Target: integration host factor subunit alpha, from Xanthomonadaceae: MNRKDLVELLAHELDLPKHKTTRLVAMLFEAIVAQLGKGREVNISGFGVFGSEPVTIHAASTRRLAPSLQSTHTIRRPTFRPSDGLTRKLSK
Starting binder, a 67-residue minibinder: SDDELALGIKWKLKRKGGKKLKKALKRLADAIDRLDDEEDDPDGPDEDTEAAVRAAAEDVIRVLSDD

A model of the two together, with the target as the first chain:
């Protein structure tokens, strides 16, 4: 299921035009990403927990520009941990 | 990923109690409509209208975590 499929579902459920529903989903997803960027988790009860983790990367391209300086960057990678109940339902 | 998030929201809508989530989404839609109405104003959208959109979105997030 992708974002487009969710928009179609919500347009039907909320009785809204698709373009308004597209904006609603975009703004909701942006709000969720903002929570994750703050290091907070977003839980969907019975489904799983969305979070983020810091990841250190070595900037190989910056080595070429400044070889005497070894730079590392920390970015936040989104994570998802499914609930045990969801995992059981998907296992057959 | 966006696909997992979309699936989770669909999952919650189909569960018992999905009416709470539907109501919160409708409030978010209403807040966004007000923001759209103010977009062409000479002064731009009101700060209270922008805050209402953020608050409605955060309320949806809170409802997603509810049992």

Every structure here is a computed model, and every change in binding is a shift in a structure prediction model's confidence in the interface, not a laboratory measurement.

## p.Lys10His with p.Leu28Asn

In helix 1 of the binder, Lys10 lay against the target's Met1 and Leu9; in helix 2, Leu28 packed on the target's Leu24. The first mutant replaced them with histidine and asparagine. The calculation neither favored nor disfavored the pair, so the starting binder remained the working design. His10 and Asn28 kept the same partners, which suggests that neither contact depended on the original side chain.

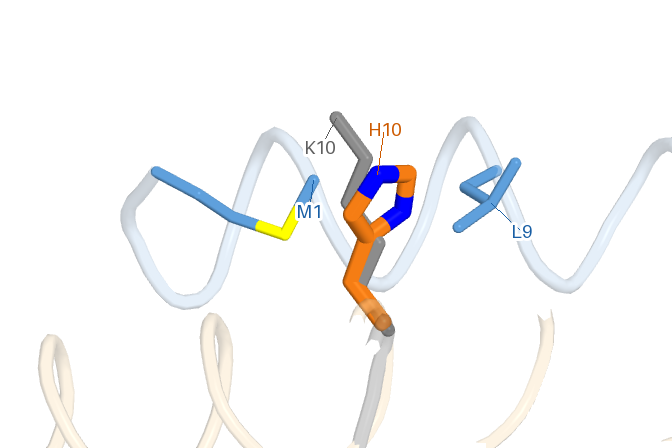
Binder mutation p.Lys10His near the target's Met1 and Leu9, with the old side chain in gray, the new one in orange and the target's residues in blue. In every panel, a dashed line is a polar contact in that particular model; the text follows the consensus of the predictions, so the two can differ.

## p.Leu5Ala with p.Leu64Val

Leu5, in helix 1, packed on the target's Phe29, Ile32 and Phe50. Leu64, in helix 3, packed on Ile44 and shared a backbone-to-backbone hydrogen bond with Ser45. Both were shortened in this mutant. Predicted affinity was lower, and the working design stayed as it was. Val64 kept its contacts, whereas Ala5 no longer reached Ile32, and the binder's Ile9 lost Phe29. The smaller side chain at position 5 probably left the hydrophobic surface less well covered, though the mutations were not separated.

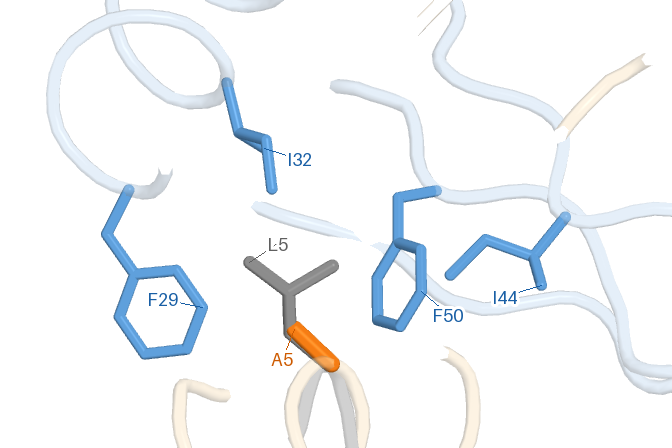
Binder mutation p.Leu5Ala, with the target's Phe29, Ile32, Ile44 and Phe50.

## p.Leu5Ile with p.Leu25Asp

Leu5 was changed again, this time to isoleucine, alongside Leu25 in helix 2, which packed on the target's Leu14. This mutant was strongly disfavored by the calculation and was set aside. The model gave no reliable placement for either new residue, so there are no contacts to interpret. A plausible reason is the negative charge that aspartate brought to a spot where leucine had met leucine, but the isoleucine cannot be cleared.

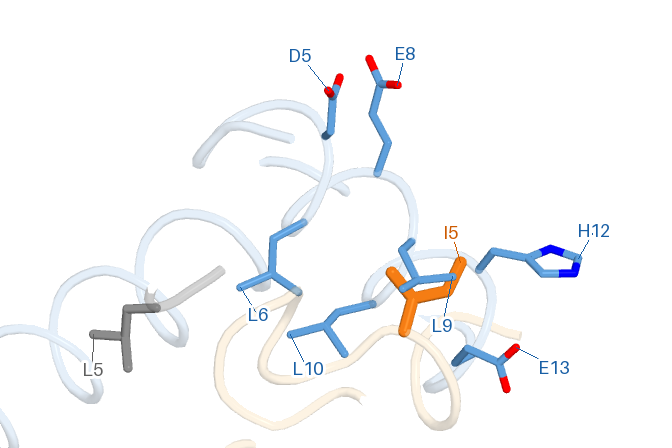
Binder mutation p.Leu5Ile, laid onto the earlier design's pose, near target residues including Leu6, Leu9, Leu10 and Glu13.

## p.Ser1Asp with p.Arg15Leu

Both residues sat in loops at the edge of the interface. Ser1 only grazed the target's Phe50, and Arg15 came lightly near Ser45 and Gly46. Binding was predicted to be essentially unchanged, and the working design was kept. Asp1 had no lasting contact, while Leu15 lightly touched Ser45 and Lys89. Glu4 of the binder also lost Phe80. Residues that contributed so little contact probably had little to lose.

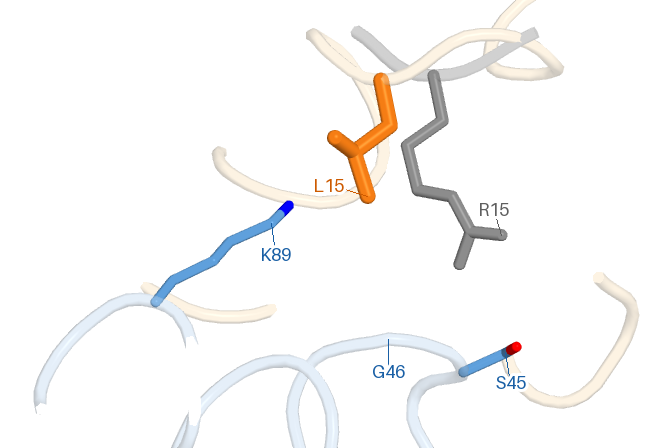
Binder mutation p.Arg15Leu, with the target's Ser45, Gly46 and Lys89.

## p.Lys10Tyr with p.Glu50Ile

Position 10 was revisited, with tyrosine replacing the lysine that lay on the target's Met1 and Leu9. Glu50, in helix 3, had no lasting contact with the target. The mutant was predicted to bind about as well as the working design, which was not replaced. Tyr10 held the same two partners, and Ile50 still touched nothing. An aromatic ring can pack on hydrophobic neighbors much as the long carbon chain of lysine can, which may be why little changed.

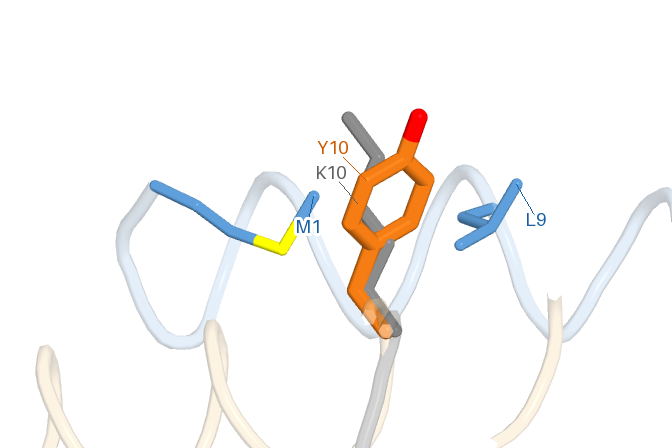
Binder mutation p.Lys10Tyr beside the target's Met1 and Leu9.

## p.Asp2Ser with p.Leu5Pro

Asp2, near the start of helix 1, formed a salt bridge with the target's Arg3 and packed on Phe29; Leu5 covered Phe29, Ile32 and Phe50. Together, these mutations were predicted to weaken binding, and the working design stood. The binder shifted in the model, and neither Ser2 nor Pro5 kept a lasting contact. Glu4 also lost Phe50 and Phe80. Proline commonly disrupts helices, a likely contributor, but serine also removed a charge that had paired with Arg3.

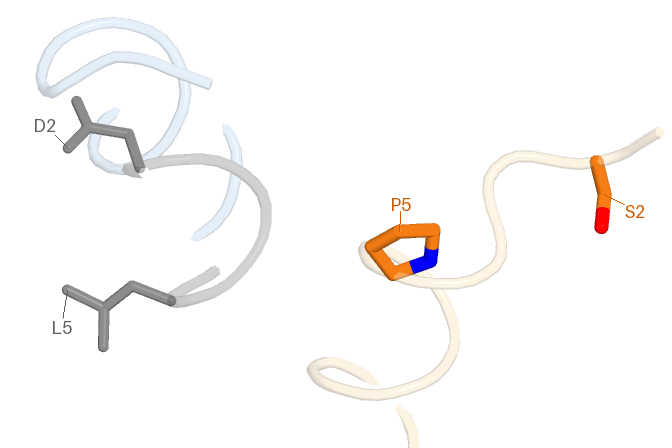
Binder mutations p.Leu5Pro and p.Asp2Ser, with the old binder laid onto the new pose and no target residue close enough to be drawn.

## p.Leu28Trp with p.Asp36Glu

Both mutations fell in helix 2. Leu28 packed on the target's Leu24, and Asp36 formed a salt bridge with Arg23. The calculation showed no clear preference between this mutant and the working design, which was retained. Trp28 spread over Leu24, Met27 and Leu28 of the target, and Glu36 preserved the salt bridge. Elsewhere, the binder's Glu39 lost its own salt bridge with Arg23, and Ile32 lost Leu24. The wider aromatic contact may simply have been offset by these losses.

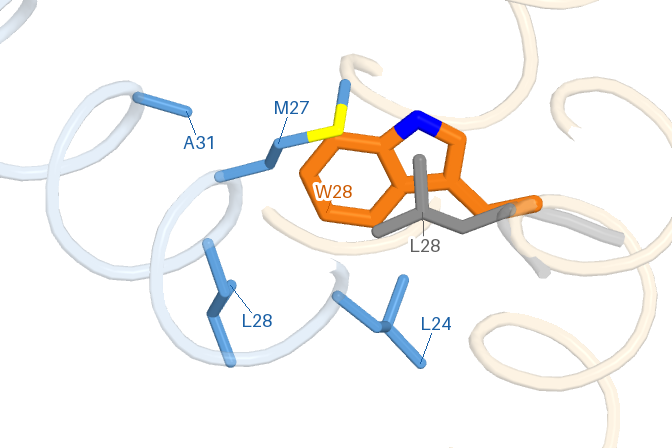
Binder mutation p.Leu28Trp, with the target's Leu24, Met27, Leu28 and Ala31.

## p.Leu13Tyr with p.Arg15Glu

Leu13, in helix 1, packed on the target's Leu9, while Arg15 lay loosely near Ser45 and Gly46. Predicted affinity was level with that of the working design, and nothing was carried forward. Tyr13 moved to Leu10 and Glu13 of the target and formed a hydrogen bond with Glu13; Glu15 only skimmed Lys89. Meanwhile, the binder's Lys22 lost its salt bridge with Glu13. Tyrosine's polar hydroxyl may have compensated for part of that loss.

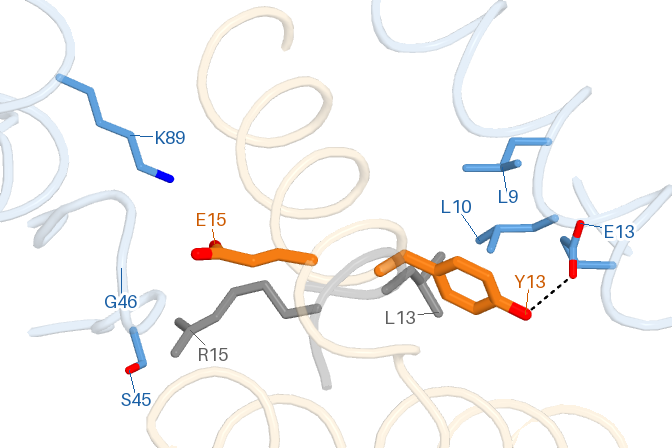
Binder mutations p.Leu13Tyr and p.Arg15Glu, with target residues including Leu9, Leu10, Glu13 and Lys89.

## p.Gly8Lys with p.Glu58Ile

Gly8, in helix 1, lay close to the target's Ile44 and Phe47 with only slight contact. Glu58, in helix 3, made a similarly faint contact with Gln35. The mutant was predicted to destabilize the complex severely, and the working design was unchanged. Neither new residue could be placed with confidence. Lysine is long and charged where glycine had no side chain at all, so it may have fitted poorly beside the hydrophobic pair, but the effect of Ile58 is unresolved.

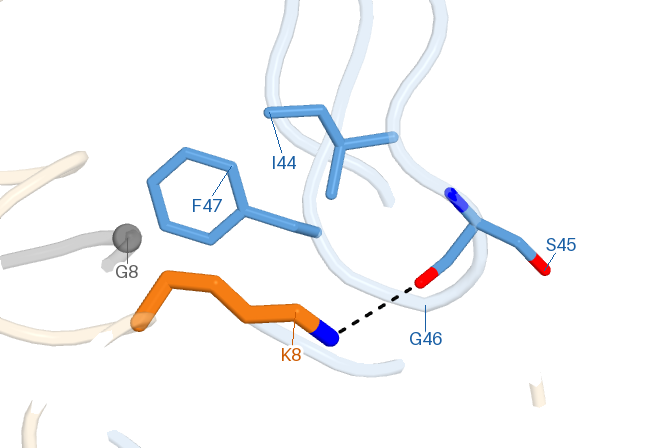
Binder mutation p.Gly8Lys, with the target's Ile44, Ser45, Gly46 and Phe47.

## p.Lys10Met with p.Lys22Asn

Lys10 rested on the target's Met1 and Leu9. Lys22, in helix 2, formed a salt bridge with Glu13, and its side chain also hydrogen-bonded to that residue's backbone. The change in predicted binding was negligible, and the working design held. Met10 packed on Asp5, Leu6 and Leu9, while Asn22 retained only light contact with Glu13 and Leu14. Added hydrophobic packing at position 10 may have balanced the lost charge pairing.

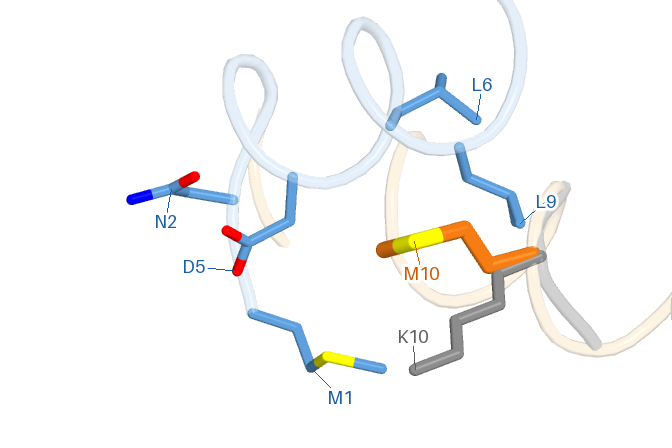
Binder mutation p.Lys10Met, with the target's Met1, Asn2, Asp5, Leu6 and Leu9.

## p.Glu4Leu with p.Ser65Gly

Glu4, in helix 1, packed on the target's Phe50 and Phe80 despite its charge. Ser65, in helix 3, packed on Asn43 and shared a backbone-to-backbone hydrogen bond with it. The mutant was favored by the calculation and became the new working design, carrying both mutations. Leu4 touched Phe47 as well as Phe50 and Phe80, and Gly65 kept the backbone bond. An uncharged, hydrophobic side chain suits a cluster of phenylalanines, a likely source of the gain, although glycine's share is unknown.

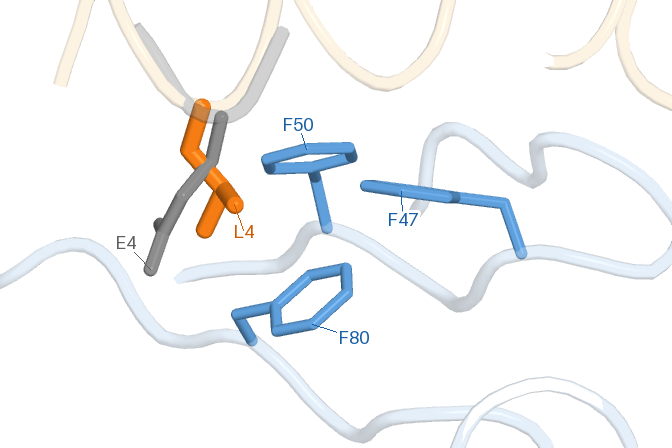
Binder mutation p.Glu4Leu, with the target's Phe47, Phe50 and Phe80.

## p.Lys10Ile with p.Leu64Tyr

These mutations were made on the design carrying Leu4 and Gly65. Lys10 packed on the target's Met1 and Leu9; Leu64 packed on Ile44 and bonded to Ser45 through the backbone. Predicted affinity was far lower, and the mutant was dropped. Yet Ile10 gained Asp5 and Leu6, and Tyr64 kept both of its predecessor's contacts. The loss of packing between the binder's Trp11 and Gly46 seems too small to explain the result. Crowding by the larger tyrosine is possible, but not shown.

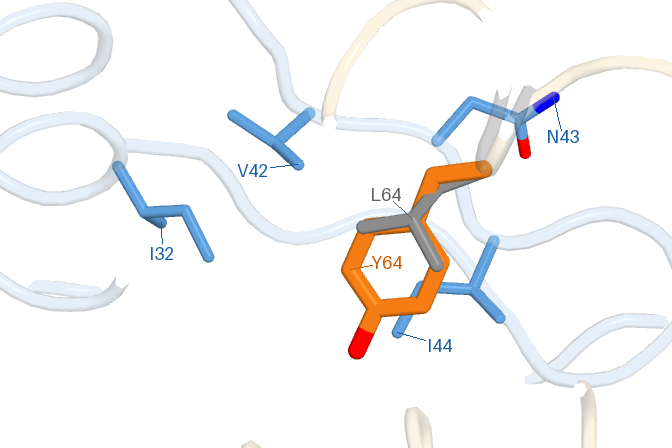
Binder mutation p.Leu64Tyr, with the target's Ile32, Val42, Asn43 and Ile44.

## p.Ala6Gly with p.Gly8Met

Ala6, in helix 1, packed on the target's Asn2 and Leu6, two residues from the lightly touching Gly8. This mutant was predicted to weaken binding greatly, leaving the working design in place. Met8 did pack on Ile44 and Phe47, but Gly6 made only slight contact, and Leu4, Leu7 and Ile9 of the binder lost Phe80, Phe47 and Phe29 respectively. Methionine's bulk may have displaced its neighbors; the added flexibility of glycine is another possibility.

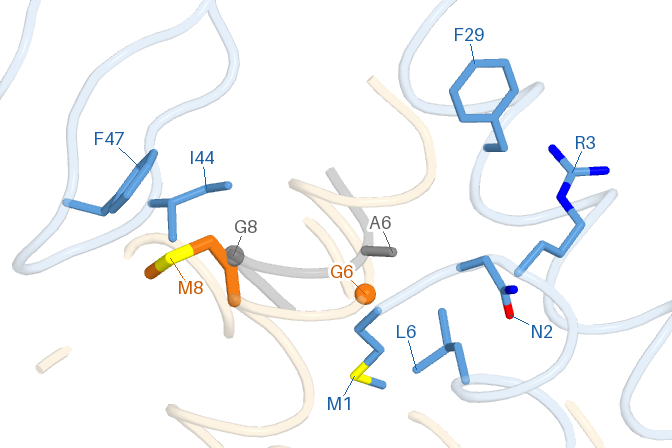
Binder mutations p.Ala6Gly and p.Gly8Met, with target residues including Met1, Leu6, Ile44 and Phe47.

## p.Ala6Phe with p.Leu25His

Here Ala6, against the target's Asn2 and Leu6, became phenylalanine, and Leu25, against Leu14, became histidine. The calculation disfavored the mutant heavily, and it was not adopted. No trustworthy position emerged for either side chain. Phenylalanine is much larger than alanine and may not have fitted, while histidine is more polar than the leucine it replaced; the two effects cannot be told apart.

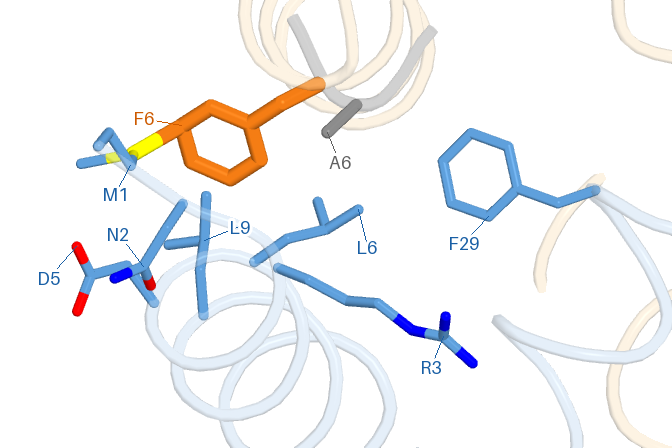
Binder mutation p.Ala6Phe, with target residues including Met1, Asn2, Leu6 and Phe29.

## p.Ala6Ser with p.Asp36Val

Position 6 was next given serine, while Asp36, which formed a salt bridge with the target's Arg23, became valine. The mutant was predicted to strengthen binding, and both mutations entered the working design. Ser6 packed on Met1 and Leu6, and the binder's Asp3 gained Met1. Val36 only brushed Arg23, though Glu39 still paired with that arginine. Serine is nearly as small as alanine, which may explain why it was accommodated, but the contacts do not account clearly for the improvement.

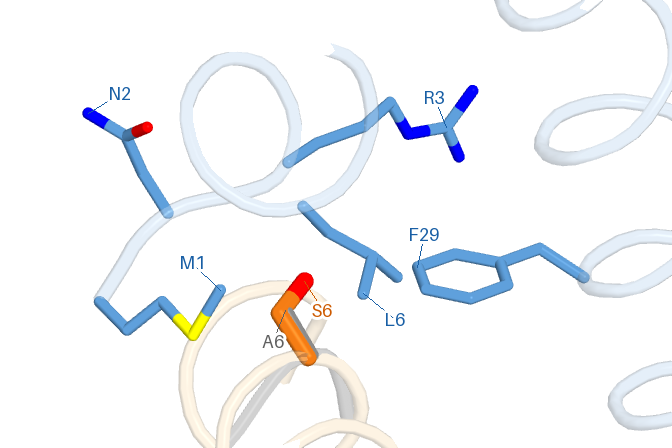
Binder mutation p.Ala6Ser, with the target's Met1, Asn2, Arg3, Leu6 and Phe29.

## p.Leu13Arg with p.Asp67Glu

Leu13 now packed on both Leu9 and Glu13 of the target. Asp67, in the loop at the binder's end, formed a hydrogen bond with Ser45. Predicted affinity fell sharply, and the working design was not altered. Arg13 had no lasting contact, while Glu67 bonded to Ser45 through its backbone instead. Asp2 also lost Arg3 and Phe29, and Leu4 lost Phe80. A long, charged side chain probably suited the place beside Leu9 poorly, though p.Asp67Glu was not tested alone.

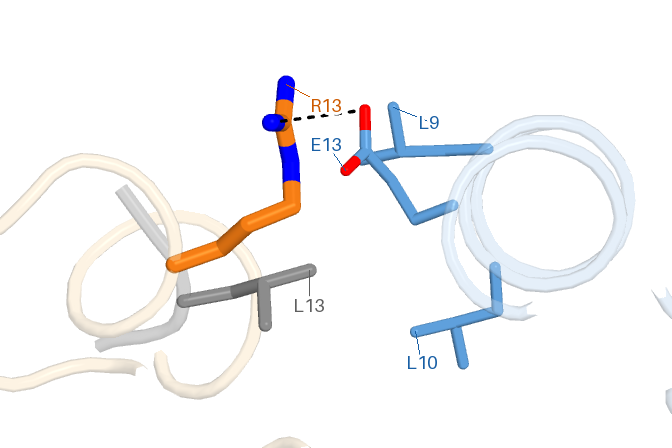
Binder mutation p.Leu13Arg, with the target's Leu9, Leu10 and Glu13.

## The final design

The overall best was the working design carrying p.Glu4Leu, p.Ser65Gly, p.Ala6Ser and p.Asp36Val, with a predicted affinity far above that of the starting binder.

Final binder: SDDLLSLGIKWKLKRKGGKKLKKALKRLADAIDRLVDEEDDPDGPDEDTEAAVRAAAEDVIRVLGDD

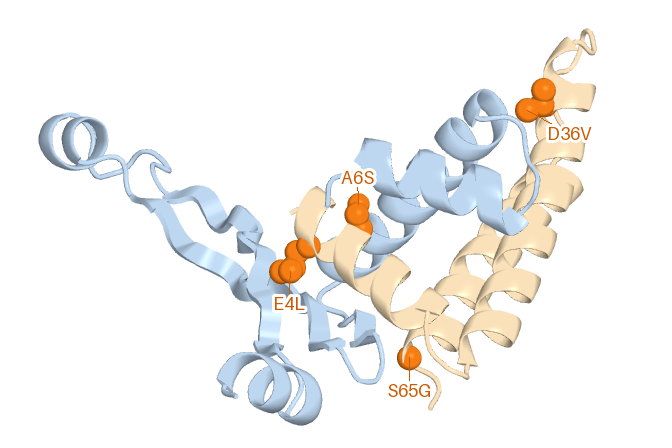
The whole final complex, with the target in pale blue, the binder in pale orange and the side chains that differ from the start as orange spheres.

## What this target wants from a binder

The predictions favor a hydrophobic first helix. Leucine at position 4 suits the target's Phe47, Phe50 and Phe80, and leucine at position 5 covers Phe29, Ile32 and Phe50; all three replacements at position 5 came in disfavored pairs. Position 6 seems to want a small side chain, with serine the best seen, and position 8 is safest left as glycine. Position 13 accepted leucine or tyrosine, but arginine came with a large loss.

In helix 2, leucine at position 25 is worth keeping against Leu14, since both polar replacements appeared in strongly disfavored mutants. Position 28 is tolerant. Asp33 and Glu39 offer acidic partners for the target's Lys20 and Arg23, while the acid at position 36 appears dispensable. In helix 3, leucine at position 64 is the prudent choice beside Ile44, and glycine at position 65 keeps the backbone bond to Asn43.

Position 10 is permissive: histidine, tyrosine and methionine all left the prediction about level. What to avoid is charge or extra bulk within the tightly packed stretch of helix 1, and proline there as well. Because every mutant carried two mutations, these remain leanings rather than proofs.